Side-chain replacements in a minibinder against a MaoC/PaaZ domain protein

The target was a MaoC/PaaZ C-terminal domain-containing protein from Alicyclobacillus fastidiosus. The site comprised several strands and neighbouring loops.

Target sequence: MRFHEYAVGTVYVTPTVIVPLEEIIAFAEQYDPQYFHVDEEKAKRGLFGGIVASGMHSVALLNAQWVKMGYFGDDILGGLGIEVSWSRPVYPGDEIYGEFQIAEKTKSPGGNAGVVTVELTGKKSDHKAFCQASMRVLVRV

Starting binder, 66 residues: SEREKERKKLLKELEELQDELDKLPEEGKKAPLHTPEGQKKYYELRAKQKETNRKIHQAYVALAEL

Co-folded model of the target and the binder:
């Protein structure tokens, strides 16, 4: 979608994905090898009482679903920034989905590009949120 | 024990903060987001979201100290 096609206030809902233990460990061994993401015995003694998904993994899963929905397509020029806060852990076997809202859009001074702000709320199958993110992307006019 | 009583208190506080955070997007829907009033509300609710998350993180810090 080009800049003018985004409607501020529109919410897109991703498909639900399951976060299996094996995938949690595989991702974390490569990208975030904290003991509470990879070692079941140590994680049991940790703050979360067991293995939890890396917060970066859960956001990446939802972002992948969002990108696959195809709204940015070839009209995205690049990511400018992302800010994330996590409010609940994600446990193995949890089902998660994302709500992506078009929160703001601002055309560049030259009028040849635009910045779209997308607010992500990551939710579990009971609709409780586990993360909140703000993403700024540059798109074609 | 006193430690277990404090843990239970912190876990309850944590749950209340998480539920409060979950409700913030619903409060923002009272004004259409594409309007100037909706945009002002959006920034106000973003600030509330950040403060509530700060309190959630402080509760996790307190739990870790037990």
């Amino acid at each position: 979608m080009r800049f003018h096609e985004y409607a501020v206030g529109t919410v897109y809902v991703t498909p639900t994905v399951i976060v299996p233990l094996e995938e949690i460990i595989a991702f974390a061994e490569q990208y975030d090898p904290q003991y509470f993401h990879v070692d079941e015995e140590k994680a049991k003694r940790g703050l979360f009482g067991g293995i939890v998904a890396s917060g970066m993994h859960s956001v990446a899963l939802l972002n992948a679903q969002w990108v696959k929905m195809g709204y940015f397509g070839d009209d995205i020029l690049g990511g400018l920034g992302i800010e994330v806060s996590w409010s609940r852990p994600v446990y193995p076997g949890d089902e998660i989905y994302g709500e992506f809202q078009i929160a703001e859009k601002t055309k560049s001074p030259g009028g040849n590009a635009g910045v779209v702000t997308v607010e992500l709320t990551g939710k579990k199958s009971d609709h409780k949120a586990f993360c909140q993110a703000s993403m700024r992307v540059l798109v074609r006019v | 024990s006193e430690r277990e009583k404090e843990r239970k208190k912190l876990l309850k506080e944590l749950e209340e903060l998480q539920d409060e955070l979950d409700k913030l997007p619903e409060e923002g829907k009272k004004a259409p987001l594409h309007t100037p009033e909706g945009q002002k509300k959006y920034y106000e609710l973003r600030a509330k979201q950040k403060e509530t998350n700060r309190k959630i993180h402080q509760a996790y810090v307190a739990l870790a100290e037990l």

The binder met the site with two helices and their connecting loop. Its first helix lay against the target's Ser87, Arg88 and Ala129, its loop near Val8 and Gly9, and its second helix across the strands bearing Ser85, Ala103 and Glu119. Nothing was assayed, so all structures and effects on binding are model predictions. Each candidate carried replacements in the best design so far and was compared with that design.

The first candidate changed glutamine 18 to aspartate and aspartate 22 to methionine, and its predicted binding was far weaker. The binder's Gln18 had hydrogen-bonded to the backbone of target Ser87 and rested against Arg88. Its Asp22 had formed a salt bridge with Arg88 and a hydrogen bond to the Ala129 backbone. Methionine cannot replace that charge, and aspartate is shorter than glutamine. The candidate could not be placed reliably on the target, so the starting design stayed.

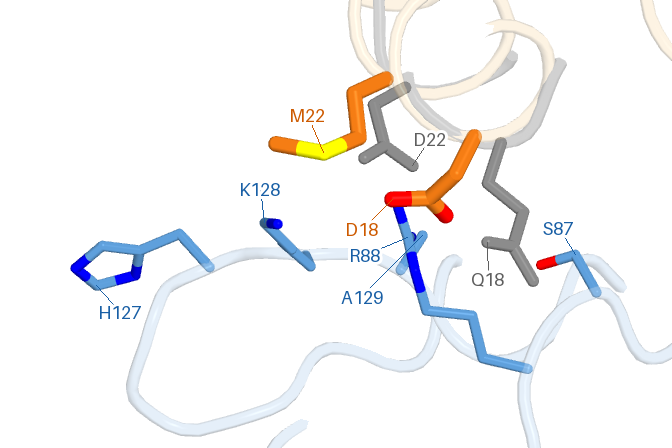
Aspartate 22 to methionine and glutamine 18 to aspartate, overlaid on the earlier pose near Ser87, Arg88 and Ala129, with old side chains gray, new ones orange and target residues blue. These views use one predicted model apiece and draw its polar contacts as dashes; some don't hold up in repeat predictions, and the text doesn't count them.

Changing leucine 33 to serine left predicted binding essentially unchanged and was not kept. This loop leucine had touched the target's Val8, Gly9, Gln101 and Ala103. Serine held only Val8 but added a hydrogen bond to its backbone, which may have offset the lost surface.

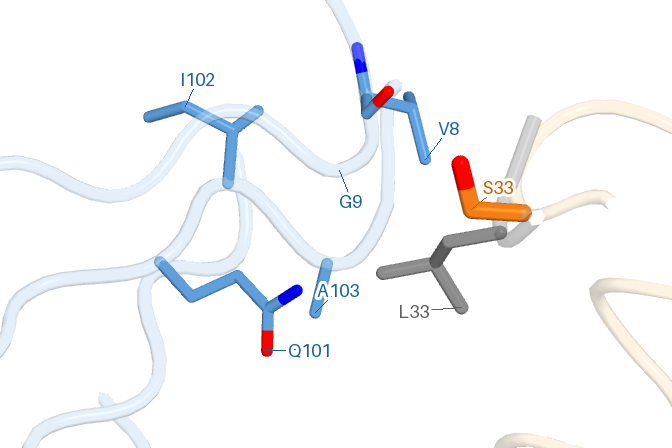
Leucine 33 to serine, with target Val8, Gly9, Gln101 and Ala103.

A candidate with tyrosine 60 changed to phenylalanine performed about equally in silico. Either ring lay against target Leu47, suggesting that the hydroxyl contributed little in this design. Tyrosine was retained.

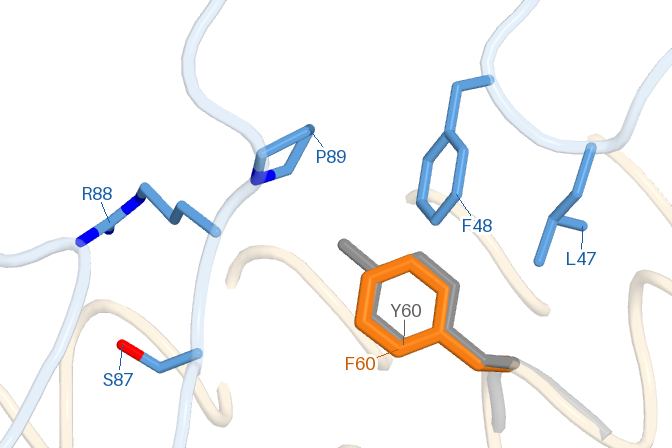
Tyrosine 60 to phenylalanine, with target Leu47, Phe48 and Ser87.

Together, proline 32 to glycine and arginine 46 to lysine were predicted to boost binding. Position 32 made no lasting target contact in either form. Arg46 had formed salt bridges with the target's Glu83 and Glu119, whereas lysine kept only the latter. The binder's Lys50 also lost Glu83, and its loop left Val8. In the first helix, however, Pro25 reached target Thr121, and Glu26 paired with Lys123, although close to the like-charged Glu99. A more flexible loop may have let the binder settle differently, but neither replacement was tested alone. Both were carried forward.

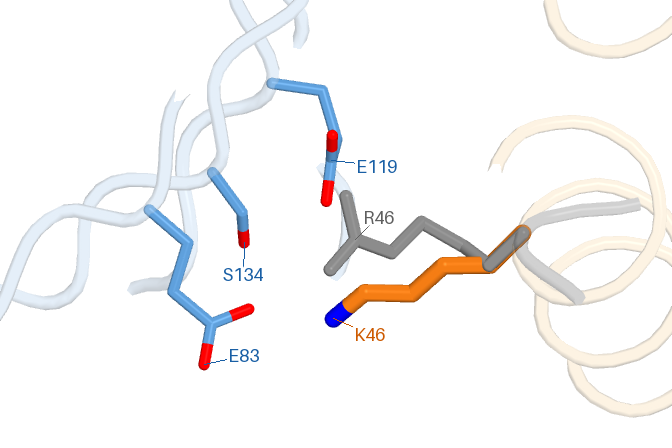
Arginine 46 to lysine, with target Glu83, Glu119 and Ser134.

With glutamine 18 changed to aspartate and leucine 33 to glutamate, the next candidate underperformed badly in silico. No dependable binding position emerged. The replacements removed the amide that had bonded to the target's Ser87 backbone and put a charge where leucine had covered Gly9 and Gln101. Either could have been responsible, and both were dropped.

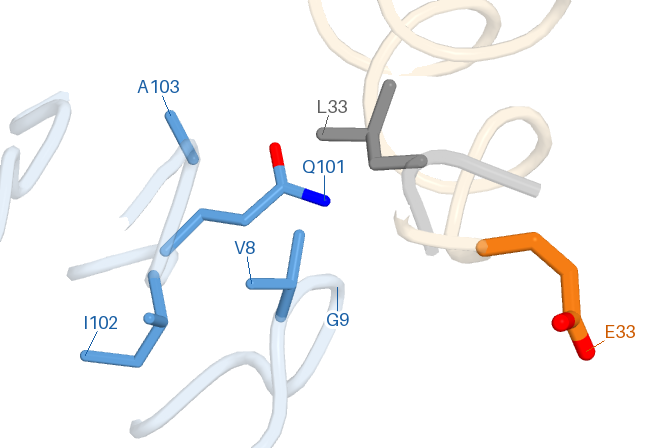
Leucine 33 to glutamate, overlaid on the earlier pose beside target Val8, Gly9 and Gln101.

Glycine 28 to tyrosine, combined with tyrosine 42 to histidine, was inferior by the score and was set aside. Even a large ring at position 28 only grazed target Gln101. His42 preserved the hydrogen bond to target Glu119 but lacked tyrosine's close fit against that residue and Ala103. The salt bridge from binder Glu26 to Lys123 also disappeared, and these losses plausibly outweighed the contacts gained elsewhere.

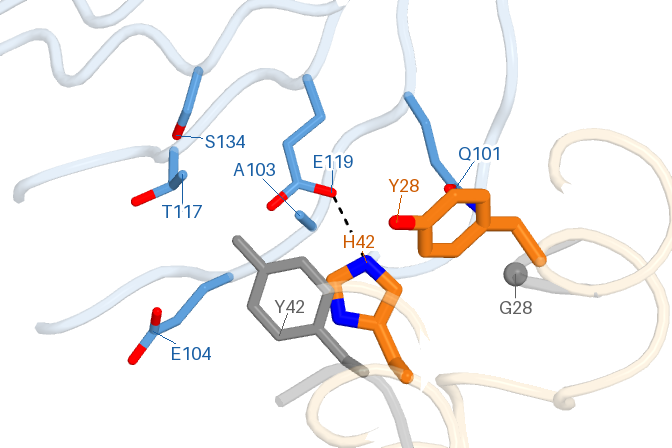
Tyrosine 42 to histidine and glycine 28 to tyrosine, with target Gln101, Ala103 and Glu119.

Changing aspartate 19 to glutamate and glutamine 39 to glutamate was predicted to weaken binding. Despite having the same charge, the longer Glu19 lost the salt bridge with target Arg88, suggesting that reach mattered there. Glu39 gave up a hydrogen bond to the target's Ala103 backbone and brought negative charge close to Glu104. Neither was retained.

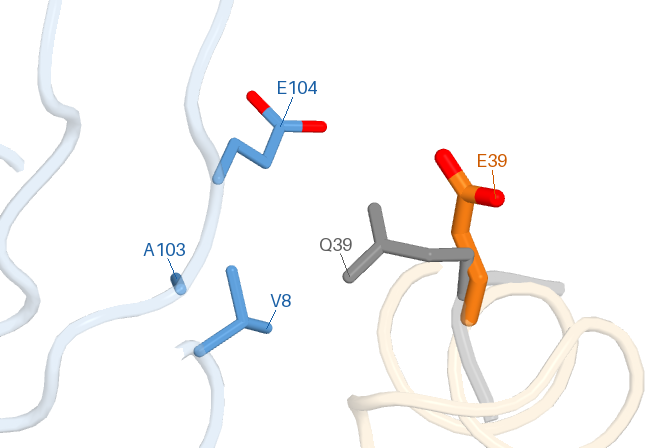
Glutamine 39 to glutamate, with target Val8, Ala103 and Glu104.

For aspartate 22 to glutamate with leucine 33 to phenylalanine, predicted binding was much weaker, and the pair was discarded. The modelled complex was too uncertain to interpret. A longer acid may have been unable to engage both Arg88 and the Ala129 backbone of the target, although the bulkier loop residue could also have interfered.

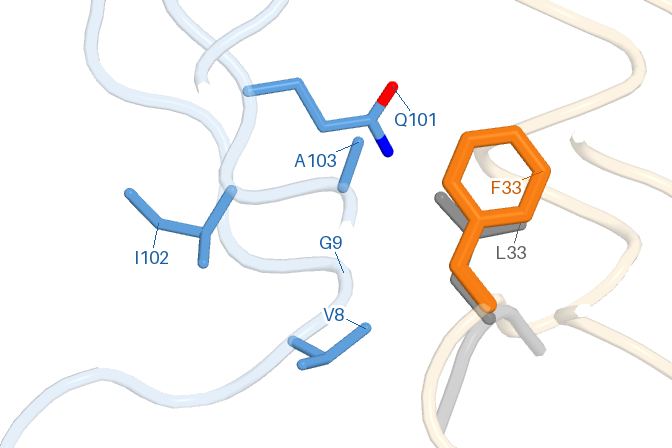
Leucine 33 to phenylalanine, with target Val8, Gly9, Gln101 and Ala103.

Glutamine 18 to arginine and leucine 33 to lysine together underperformed in silico. Arg18 still bonded to the target's Ser87 backbone but set a positive charge beside Arg88, probably at a cost. Lys33 lost Gly9 and Gln101 and only brushed Val8. The binder's Tyr60 and Ala64 gained contacts with target Phe48 and Leu47, while its Ile56 left Ser87. The best design so far was unchanged.

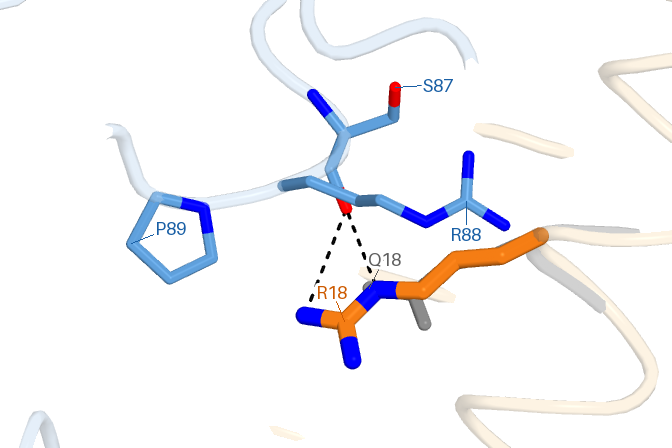
Glutamine 18 to arginine, with target Ser87, Arg88 and Pro89.

Aspartate 22 to asparagine, paired with tyrosine 60 to histidine, was predicted to diminish binding sharply and was not adopted. The binder again lacked a credible placement. Asparagine matches aspartate in size but cannot form the salt bridge with target Arg88, and histidine offers Leu47 a smaller, more polar ring. The recurrence of this result implicated Asp22, though it was never replaced alone.

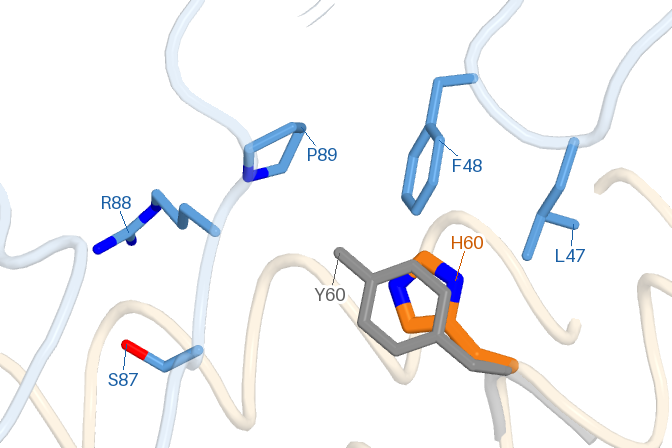
Tyrosine 60 to histidine, overlaid on the earlier pose near target Leu47, Phe48 and Ser87.

The candidate changing leucine 21 to glutamine and asparagine 53 to glutamate was inferior by the score. Both original residues had engaged target Gln132, leucine by close contact and asparagine by a hydrogen bond. Gln21 scarcely reached it, and Glu53 bonded to Ser85 instead. The binder's Pro25 moved from Thr121 to Gln132, and its Gln39 lost the Ala103 backbone. These exchanges were apparently unfavorable overall, and the candidate was dropped.

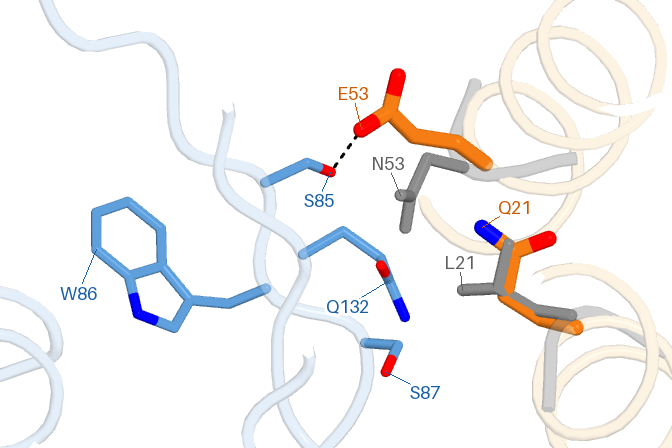
Asparagine 53 to glutamate and leucine 21 to glutamine, with target Ser85, Trp86, Ser87 and Gln132.

The single replacement of proline 25 to leucine was predicted to strengthen binding greatly. Proline had touched target Thr121, whereas leucine lay against Gln132, taking over from the binder's Leu21. Binder Lys29 now formed a hydrogen bond to Thr121 and a salt bridge with Glu99, despite the nearby positive charge of Lys123. Leu33 regained Val8, while Gln39 released the Ala103 backbone. Proline lacks the backbone hydrogen needed for regular helical bonding, so leucine may have improved the first helix as well as its fit. This became the best design so far.

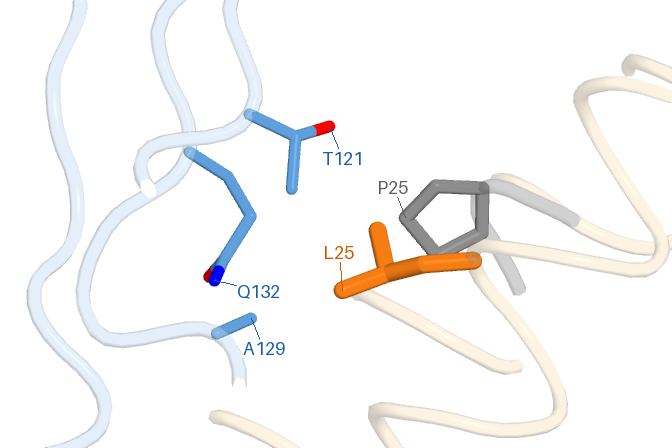
Proline 25 to leucine, with target Thr121, Ala129 and Gln132.

Predicted binding was weaker after changing leucine 21 to glutamate and lysine 29 to aspartate. Glu21 gained a hydrogen bond to target Ser87, but Asp29 lost the bond to Thr121 and faced Glu99 with a like charge. This switch from attraction to repulsion was the likelier cause, and neither replacement was kept.

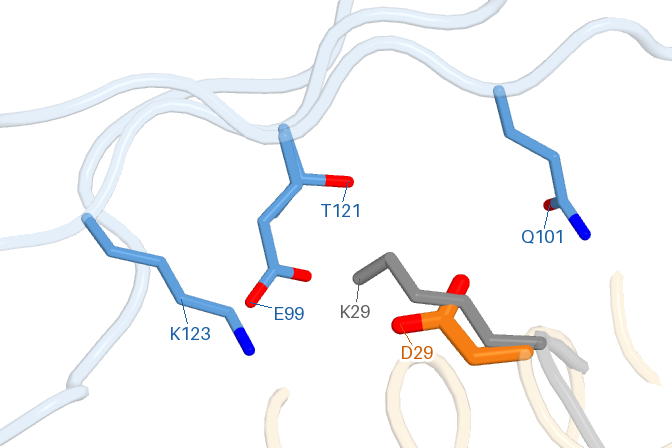
Lysine 29 to aspartate, with target Glu99, Thr121 and Lys123.

Leucine 33 to arginine with tyrosine 43 to aspartate was predicted to diminish binding and was also left behind. Arg33 traded contact with the target's Val8 and Gly9 for a hydrogen bond to the Ala103 backbone. Tyr43 had rested against target Glu104 and hydrogen-bonded to it, whereas the short aspartate, an unlikely partner for another acid, made no stable contact.

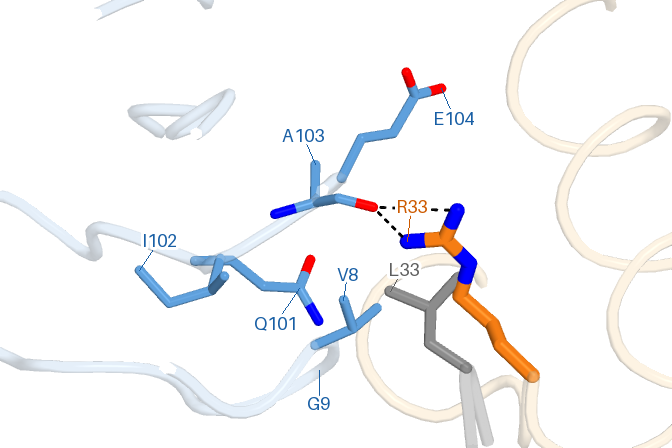
Leucine 33 to arginine, with target Val8, Gly9, Ala103 and Glu104.

A candidate changing glutamine 18 to isoleucine and histidine 57 to alanine was markedly inferior by the score. Ile18 still touched the target's Ser87 and Arg88 but could not hydrogen-bond through its side chain. Ala57 lost histidine's bond to the Trp86 backbone. Binder Tyr60 gained a bond to the Ser87 backbone, apparently too little to compensate, and both original residues stayed.

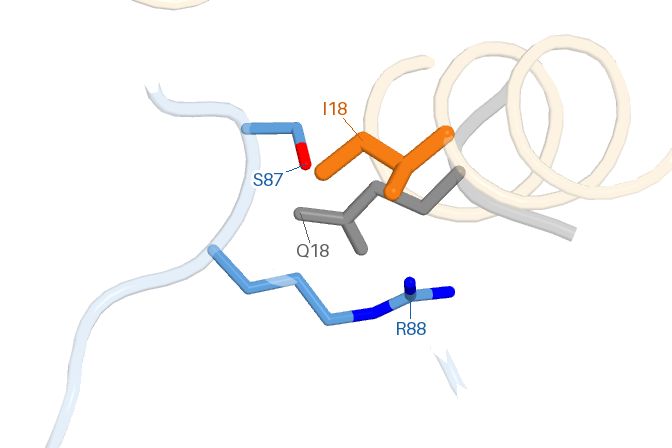
Glutamine 18 to isoleucine, with target Ser87 and Arg88.

When lysine 29 was changed to isoleucine and asparagine 53 to tyrosine, the candidate underperformed in silico. Ile29 bonded to target Gln101 through its backbone but gave up lysine's interactions with Glu99 and Thr121. Tyr53 lay over Ser85 and Ser87 and bonded to the Gln132 backbone. The result again suggested a role for Lys29, without excluding a cost from the bulky ring. The pair was not kept.

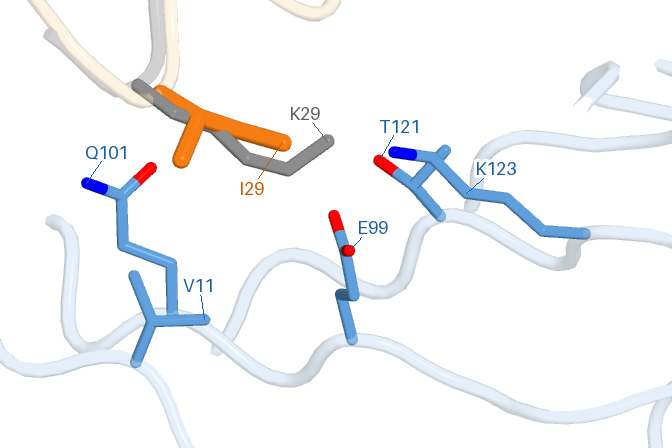
Lysine 29 to isoleucine, with target Glu99, Gln101, Thr121 and Lys123.

Glutamine 39 to arginine together with asparagine 53 to methionine outperformed the best design so far in silico and took its place. Position 39 had no persistent target contact before or after. Met53 exchanged the hydrogen bond to Gln132 for close contact along the target's Ser85, Trp86 and Ser87, a fit that a flexible nonpolar chain can readily make. Binder Tyr60 gained a bond to the Ser87 backbone, while Tyr43 lay less closely against Glu104. The contacts pointed to methionine, but its effect was not separated from that of arginine.

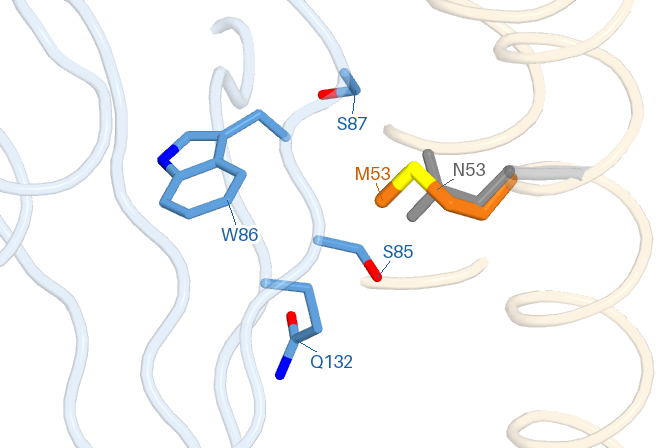
Asparagine 53 to methionine, with target Ser85, Trp86, Ser87 and Gln132.

Glycine 28 to alanine made no appreciable difference to predicted binding. Both residues only skimmed target Gln101, and although binder Tyr43 settled back against Glu104, glycine was retained.

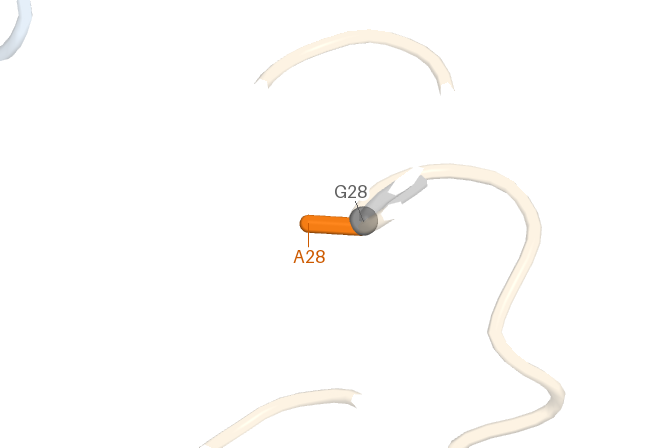
Glycine 28 to alanine, with no target residue close enough to be drawn.

Changing lysine 55 to glutamine and alanine 59 to threonine gave a candidate that was equivalent by the score and was not adopted. These second-helix positions made no sustained contact with the target in either form, consistent with the lack of effect.

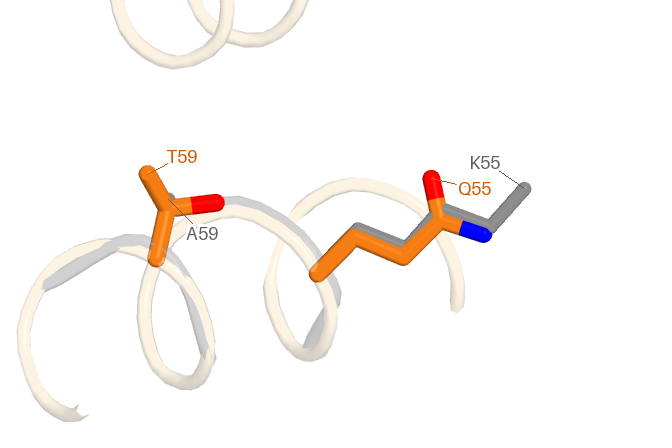
Lysine 55 to glutamine and alanine 59 to threonine, with no target residue near enough to be shown.

The best design overall carried proline 25 to leucine, proline 32 to glycine, glutamine 39 to arginine, arginine 46 to lysine and asparagine 53 to methionine. Its predicted binding was far stronger than that of the starting design, and its interface was modelled with confidence.

Final sequence: SEREKERKKLLKELEELQDELDKLLEEGKKAGLHTPEGRKKYYELKAKQKETMRKIHQAYVALAEL

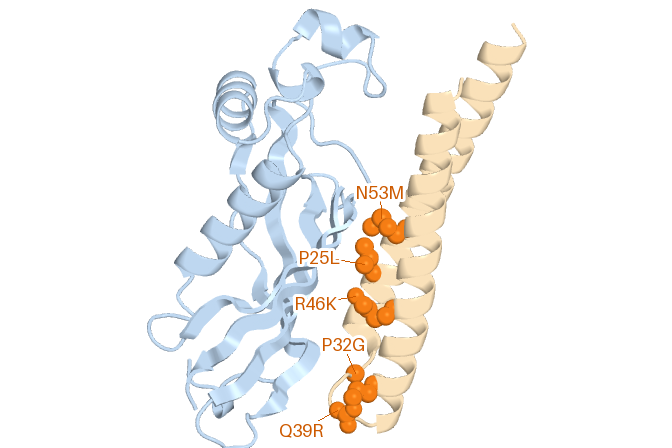
The whole final complex, with the target pale blue, the binder pale orange and side chains that differ from the start as orange spheres.

The predictions favored a binder anchored on the target's stretch from Trp86 to Arg88. This meant short acids at binder positions 19 and 22 for Arg88, and hydrogen-bonding side chains, Gln18 and His57, for the backbone of Ser87 and Trp86. They also favored nonpolar Leu25 against Gln132, the only gain traced to a single replacement, and probably Met53 along Ser85 to Ser87. The binder's Lys29, Lys46 and Tyr43 complemented the target's acidic Glu99, Glu119 and Glu104, respectively. Serine was tolerated at binder position 33 and phenylalanine at 60, and positions 55 and 59 appeared to matter little.

Most other evidence came from paired replacements and was therefore less certain. It argued against lengthening or neutralizing Asp22, replacing Gln18, charging position 33, and placing acids beside the target's Glu99 or Glu104 or a positive charge beside its Arg88.